Designing a nanobody against phosphoenolpyruvate–glycerone phosphotransferase

The surface this nanobody covers is a patch of helices and adjoining loops on phosphoenolpyruvate–glycerone phosphotransferase from Oscillospiraceae. All structures and outcomes here are computed, and none has been confirmed by experiment.

Target sequence: MELTKENAQSFLLYLCEEMPKQEKRFCELDSVVGDGDHGVTITRGFTAAKEAVSSCNGTPEDLFAEMGDAMMAAMGGAIGPIYGTLFRAFSQAVSGKSRLSTEGLGDMFQQGLEEIKMVANVKEGQKTLVDALSPASAALRESAEKGFSPAEAMRQAACAAEEGAQATANMIARKGRARFLGEKSLGHQDAGATSLAELVRLMAEFLENQEGISI

Starting nanobody: QVQLVESGGSLVQPGGSLRLSCAASGRNFRVFDMGWFRQAPGKEREFVAAISRSGGSTNYADSAKGRFTLSRDNTKNTVYLQMNSLKPDDTAVYYCAADVGLFDEDYREIDEYWGQGTQVTVSS

In silico complex, binder last:
Amino acid sequence: MELTKENAQSFLLYLCEEMPKQEKRFCELDSVVGDGDHGVTITRGFTAAKEAVSSCNGTPEDLFAEMGDAMMAAMGGAIGPIYGTLFRAFSQAVSGKSRLSTEGLGDMFQQGLEEIKMVANVKEGQKTLVDALSPASAALRESAEKGFSPAEAMRQAACAAEEGAQATANMIARKGRARFLGEKSLGHQDAGATSLAELVRLMAEFLENQEGISI
Amino acid sequence: QVQLVESGGSLVQPGGSLRLSCAASGRNFRVFDMGWFRQAPGKEREFVAAISRSGGSTNYADSAKGRFTLSRDNTKNTVYLQMNSLKPDDTAVYYCAADVGLFDEDYREIDEYWGQGTQVTVSS
């Protein structure tokens, strides 16, 4: 993936345009194990990010940082700092680079995963977005070892993230508001894991369109 | 890793004032909401006050409203609890906490980063 200002901006704006289209789906998932507002919070965050990214005249590093900062400011609860941390970690990972290789994407996702695990003090198996992000990161690293293109690798990550999100239905929540439900959280996908998986799917779509790949 | 270190606890007379500090080490202080909790002997730990990561939103337990003021300085990685009009019922160990979600009285668990506490004693 080329890291020009224009291409990085187009990438981030694509995510900002597409994520709010899933608002109803995310709210429906969140109404079972949460307070039903995850989709509204996602829309608020990506709408604020769209404005920040559109008006940013900086480098690709600046674009990722502005997105993370805008999301953190606009999104309430834990999801704001988590997405802010994710895109800030991505900003650091793209710093000084003219392109992202498949290995670079793997490093970027691993850095984001490690930062989120630290700030939210979470680990895999606790019914959080980490349960989608961790498989996505592993799939990118494996794809780099196999010599996959960025688009092919991101598609593998999107599949892994979706499987991880689905697997949260078999977990008892250990973090956030949902942990007070106990066994009542079983049978229902974590809304944060589901929205993270959708984000990765959109990243794969963008890269596939750039590489002229149709799935 | 985030470490939290409370200071400023002491013995004070009823009606007196104290200022507690919580210094945070480690990275990402600015992403955390910060809270103060307290535990009196023989009681459960209870919420006192919380401040959002930006400093623009504060929440106080009913027992603290009007008497306690919470502030933060992100350049010093420090949170301050100004306690005025202290009463014997305020006697407790005061704990600083950090989390990515805003604390309140309905938040039953404090997720992960706690200080070791500082003793506040209000007696004549």

Numbering runs sequentially along each chain, not by an antibody scheme. Edited residues are always the binder's, and each design is built from and compared with the best design so far.

Problem. Asn28 and Phe32, in the binding loop CDR1, both rest on target Val119. Does Asn28→Gln + Phe32→Met make a better binder?

Solution. No, it is predicted to make a worse one, so the starting design stays. The variant cannot be placed reliably on the target, leaving no contacts to explain why.

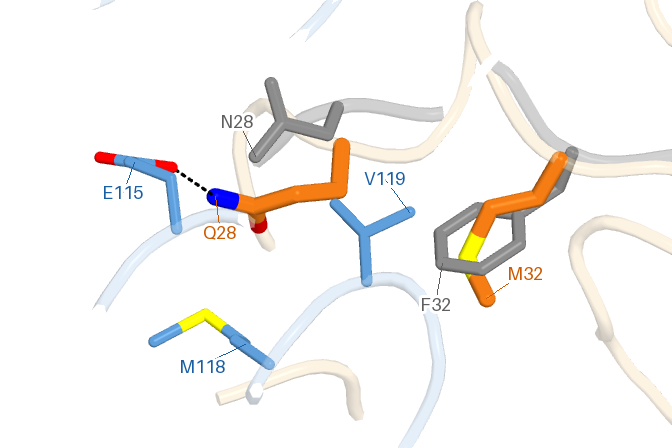
Asn28→Gln + Phe32→Met, with old side chains gray, new ones orange, and target Glu115, Met118 and Val119 blue. Here and below, any dashes link polar atoms that lie close in one sampled model; the text counts only contacts that most of the models share.

Problem. In CDR3, Gly101 grazes target Ala78, and Arg108 has no lasting contact. How does Gly101→Trp + Arg108→Tyr affect recognition of the target?

Solution. Predicted recognition improves, and both edits are kept. Trp101 lies against target Ala78, Ile82, Ala120, Val122, Lys175 and Gly176, and hydrogen-bonds to the Ala120 backbone. Tyr108 finds no steady partner, so the gain probably comes from tryptophan filling space that glycine leaves empty.

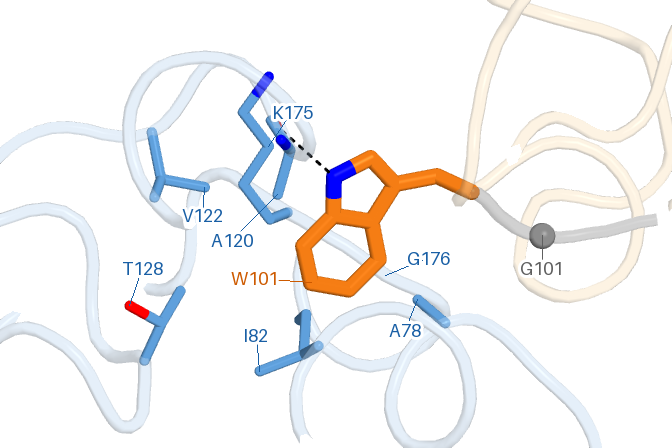
Gly101→Trp among target Ala78, Ile82, Ala120, Val122, Lys175 and Gly176.

Problem. Val31 in CDR1 touches target Met72, while Ile110 in CDR3 has no stable contact. Does Val31→Ser + Ile110→Asp bind less well than the best design so far?

Solution. Yes, far less well in the prediction, and it is dropped. No dependable pose emerges. Losing nonpolar side chains may harm packing or loop shape.

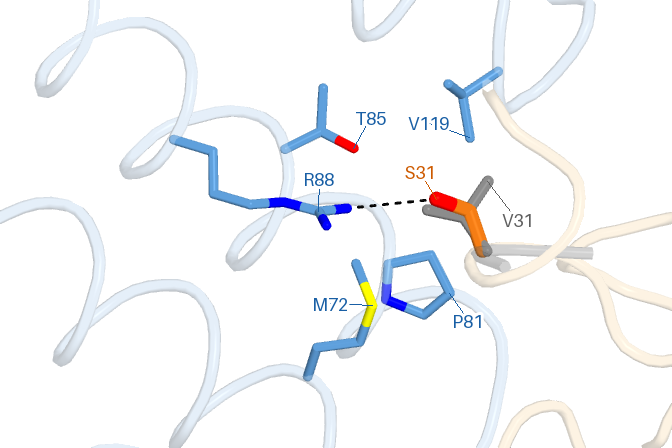
Val31→Ser near target Met72, Pro81 and Val119.

Problem. Asn28 contacts target Val119, and Glu112 in CDR3 contacts target Asn121. Does Asn28→Phe + Glu112→Ala make a better binder?

Solution. Yes, it is predicted to, and both edits carry forward. Phe28 spreads across target Glu115, Met118 and Val119, while binder Tyr113 picks up the packing on Asn121 that Ala112 largely gives up. The new ring's wider coverage of the helix plausibly helps.

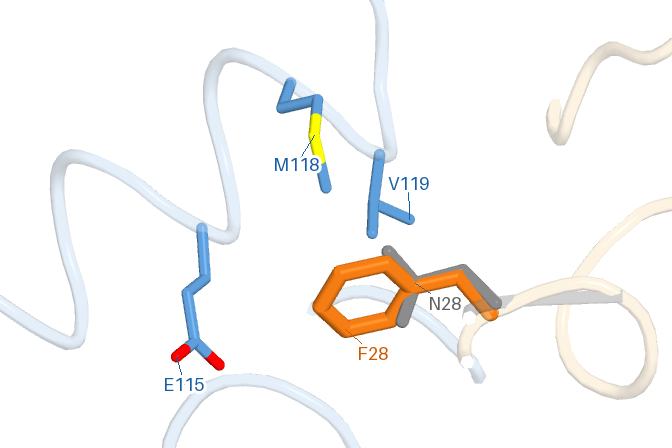
Asn28→Phe beside target Glu115, Met118 and Val119.

Problem. Phe32 leans on target Val119, and Asp99 in CDR3 has no steady partner. What does Phe32→Ile + Asp99→Asn do to recognition?

Solution. Modelled recognition suffers greatly, and the edits are discarded. Both new residues only brush the target, and binder Trp101 loses its hydrogen bond to target Ala120. Either edit may disturb how CDR3 is seated.

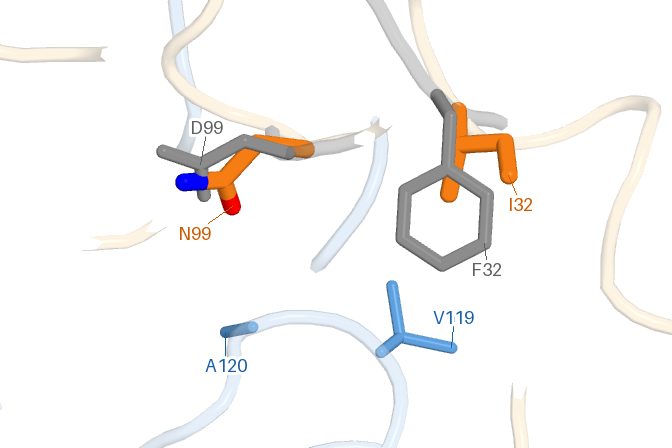
Phe32→Ile + Asp99→Asn near target Val119 and Ala120.

Problem. Arg53 in CDR2 hydrogen-bonds to the target backbone at Met72, Met75 and Gly77 and presses against Met72 and Pro81. Tyr108's backbone bonds to target Arg179. Does Arg53→Ser + Tyr108→Arg bind less well?

Solution. No, it is expected to bind about as well, though it is not adopted. Ser53 loses those contacts, and Arg108 meets target Phe180. Arg53's bonds may be worth little, or the new contact may compensate.

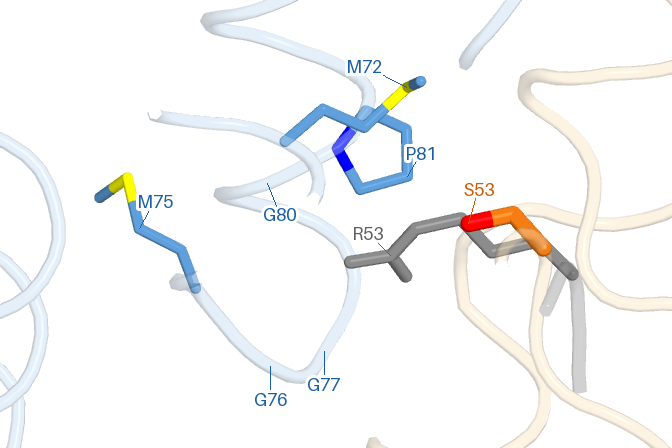
Arg53→Ser near target Met72, Met75, Gly77 and Pro81.

Problem. Arg53 and Tyr108 thus retain their contacts, and Asp99 still has none that last. Does Arg53→Trp + Asp99→Ser + Tyr108→Phe make a better binder?

Solution. No, predicted binding is essentially no different, and nothing is kept. Trp53 rests on target Met72 and Ala73, while the other two make little or no contact. New packing may offset lost hydrogen bonds.

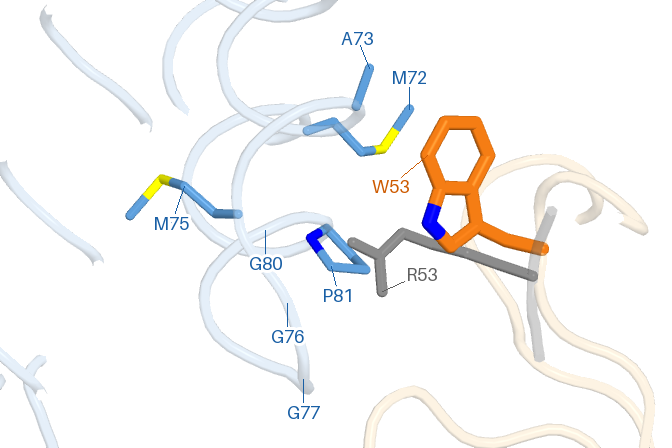
Arg53→Trp near target Met72, Ala73 and Pro81.

Problem. Arg27 in CDR1 forms a salt bridge with target Glu115, Val31 touches target Met72 and Val119, and Glu109 in CDR3 skims target Arg179. How does Arg27→Glu + Val31→Leu + Glu109→Tyr affect recognition?

Solution. Computed recognition looks essentially the same, so the best design so far stands. The bridge goes, but Leu31 also reaches target Pro81, and binder Asp106 pairs with target Arg177. Tyr109 stays peripheral. Gains and losses may cancel.

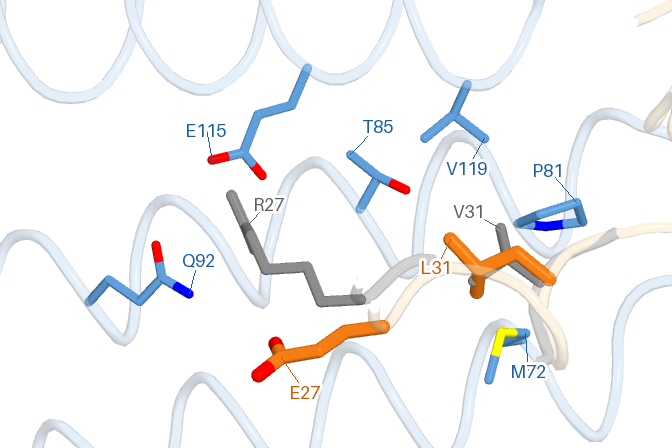
Arg27→Glu + Val31→Leu near target Met72, Pro81, Glu115 and Val119.

Problem. Arg53 bonds to the target backbone around Met75, and Tyr108 to target Arg179. Asp104 in CDR3 touches target Gly77 and bonds to the Ala78 backbone. Does Arg53→Tyr + Asp104→Glu + Tyr108→Lys bind less well?

Solution. No, it is predicted to bind better, and all three edits are kept. Tyr53 lies against target Met72, Gly76 and Pro81, hydrogen-bonding to the backbones of the first two. The longer Glu104 reaches target Gly176 and bonds to the Arg177 backbone. Lys108 has no stable contact, so the other two edits are the likelier contributors.

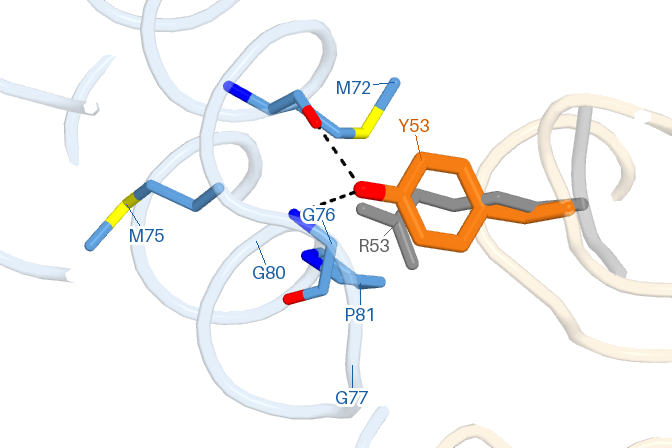
Arg53→Tyr near target Met72, Gly76 and Pro81.

Problem. Arg30 in CDR1 and Glu105 and Asp111 in CDR3 form salt bridges with target Asp69, Arg179 and Lys175, respectively. Asp111 also bonds to target Asn121. Does Arg30→Tyr + Glu105→Lys + Asp111→Asn make a better binder?

Solution. No, a worse one by prediction, and it is set aside. Tyr30 touches target Met72, Lys105 lies against the likewise positive target Arg179, and Asn111 keeps the Asn121 bonds. Losing the salt bridges is the likely cost.

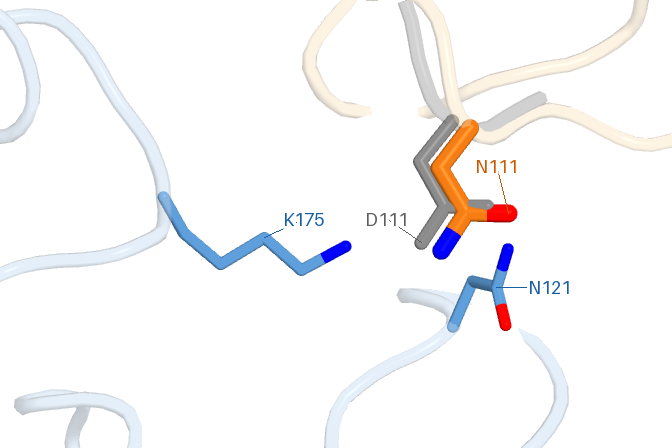
Asp111→Asn beside target Asn121 and Lys175.

Problem. Arg27 pairs with target Glu115, and Phe28 covers target Glu115, Met118 and Val119. What does Arg27→Glu + Phe28→Arg do to recognition?

Solution. Predicted recognition hardly changes, and the edits are not retained. Glu27 has no firm contact, but Arg28 takes over the salt bridge and still touches Met118, which may make up for the missing ring.

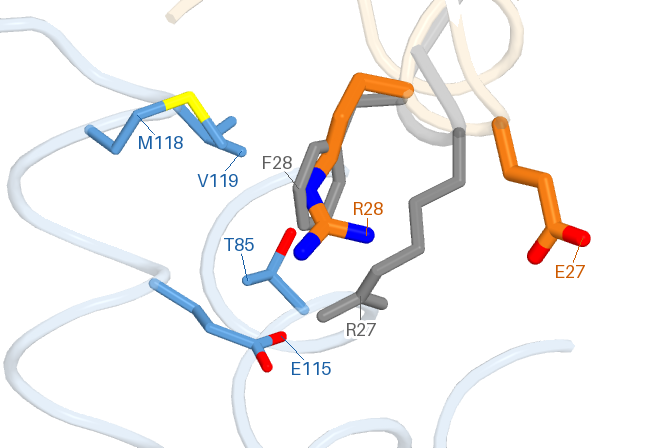
Arg27→Glu + Phe28→Arg beside target Glu115, Met118 and Val119.

Problem. Phe32 sits on target Val119, and Tyr113 in CDR3 hydrogen-bonds to the backbone of target Met118. Does Phe32→Lys + Tyr113→Val bind less well?

Solution. Yes, modelled binding is far weaker, and the design is rejected. Lys32 bonds to the Val119 backbone, while Val113 loses hold of the target. A charge beside a nonpolar patch and the missing tyrosine bond could both be costly.

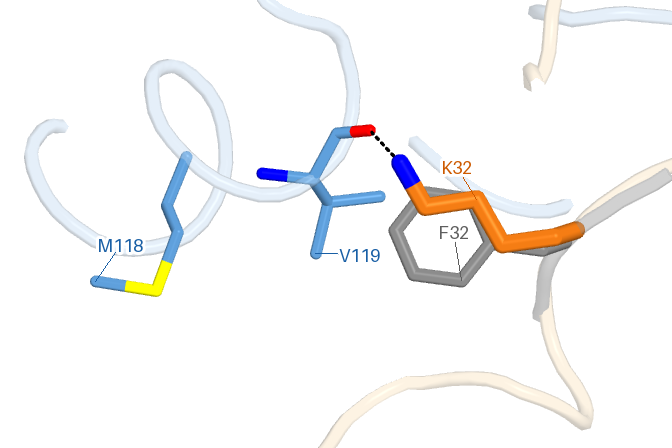
Phe32→Lys beside target Met118 and Val119.

Problem. Phe28 covers the target helix around Met118, Tyr53 lies by target Met72, and Trp101 sits between target Ala78, Val122 and their neighbours. Does Phe28→Asn + Tyr53→Glu + Trp101→Phe make a better binder?

Solution. No, it is predicted to be far worse and is dropped. Without a trustworthy pose the cause is uncertain, though removing or shrinking three rings probably sacrifices packing.

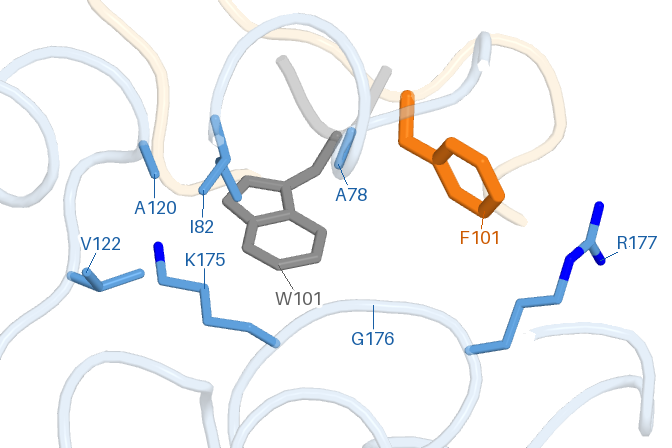
Trp101→Phe, laid onto the earlier design's pose, among target Ala78, Ile82, Ala120 and Val122.

Problem. Arg27 still pairs with target Glu115, and Phe32 rests on target Val119. How does Arg27→Ala + Phe32→Ile affect recognition?

Solution. Computed recognition suffers, and neither edit stays. The bridge disappears, Ile32 scarcely reaches Val119, and binder Phe28 slips off target Glu115 and Met118. Since other designs tolerate losing Arg27, the missing ring is the likelier cause.

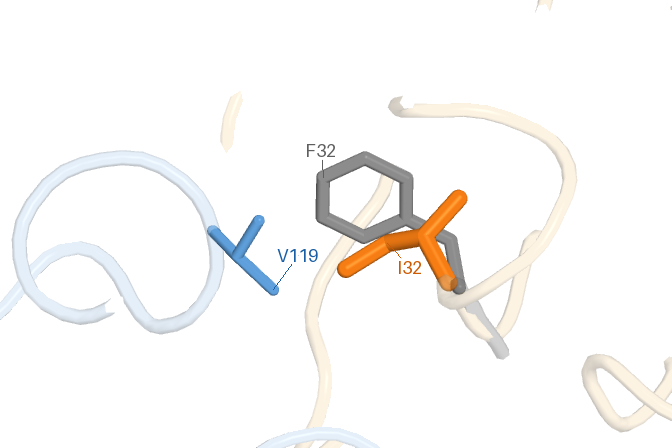
Phe32→Ile beside target Val119.

Problem. Val31 touches target Met72 and Val119, while Tyr53 bonds to the target backbone at Met72 and Gly76, and Glu104 at Arg177. Does Val31→Ser + Tyr53→Trp + Glu104→Asp bind less well?

Solution. Yes, it is expected to bind less well and is discarded. Ser31 makes only glancing contact, and Trp53 and Asp104 touch the target without those hydrogen bonds. Any of these losses may contribute.

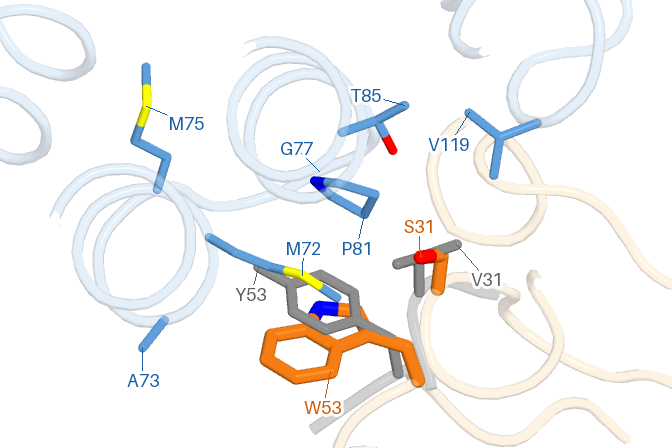
Val31→Ser + Tyr53→Trp near target Met72, Ala73, Pro81 and Val119.

The best design overall carries Asn28→Phe + Arg53→Tyr + Gly101→Trp + Asp104→Glu + Arg108→Lys + Glu112→Ala. It is predicted to bind far better than the start, with a confidently modelled interface.

Final sequence: QVQLVESGGSLVQPGGSLRLSCAASGRFFRVFDMGWFRQAPGKEREFVAAISYSGGSTNYADSAKGRFTLSRDNTKNTVYLQMNSLKPDDTAVYYCAADVWLFEEDYKEIDAYWGQGTQVTVSS

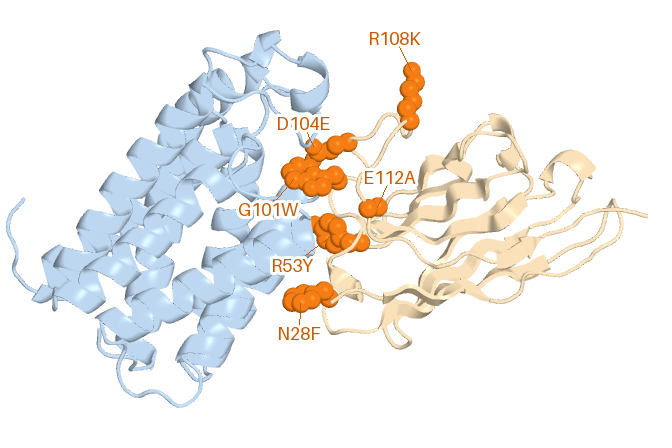
The final complex, with the target pale blue, the binder pale orange, and side chains that differ from the start as orange spheres.

Because edits always come in groups, the role of each position is an inference. The predictions favor a binder with an aromatic and nonpolar core: Trp101 between target Ala78, Ile82 and Val122, Phe32 and the unedited Val100 on target Val119, and valine or leucine at 31 against target Met72. Phe28 suits the helix around target Met118, although arginine serves when paired with Glu27.

Around that core, they favor Tyr53 and Glu104 bonding to the target backbone, though position 53 tolerates some variety, and Tyr113 doing the same at target Met118. They also favor complementary charges, with Arg30, Glu105 and Asp111 facing target Asp69, Arg179 and Lys175. Binder positions 27 and 108 appear forgiving. The changes to avoid, as far as the predictions go, are replacing Phe32, putting serine at 31, stripping several aromatic contacts, and removing those salt bridges together.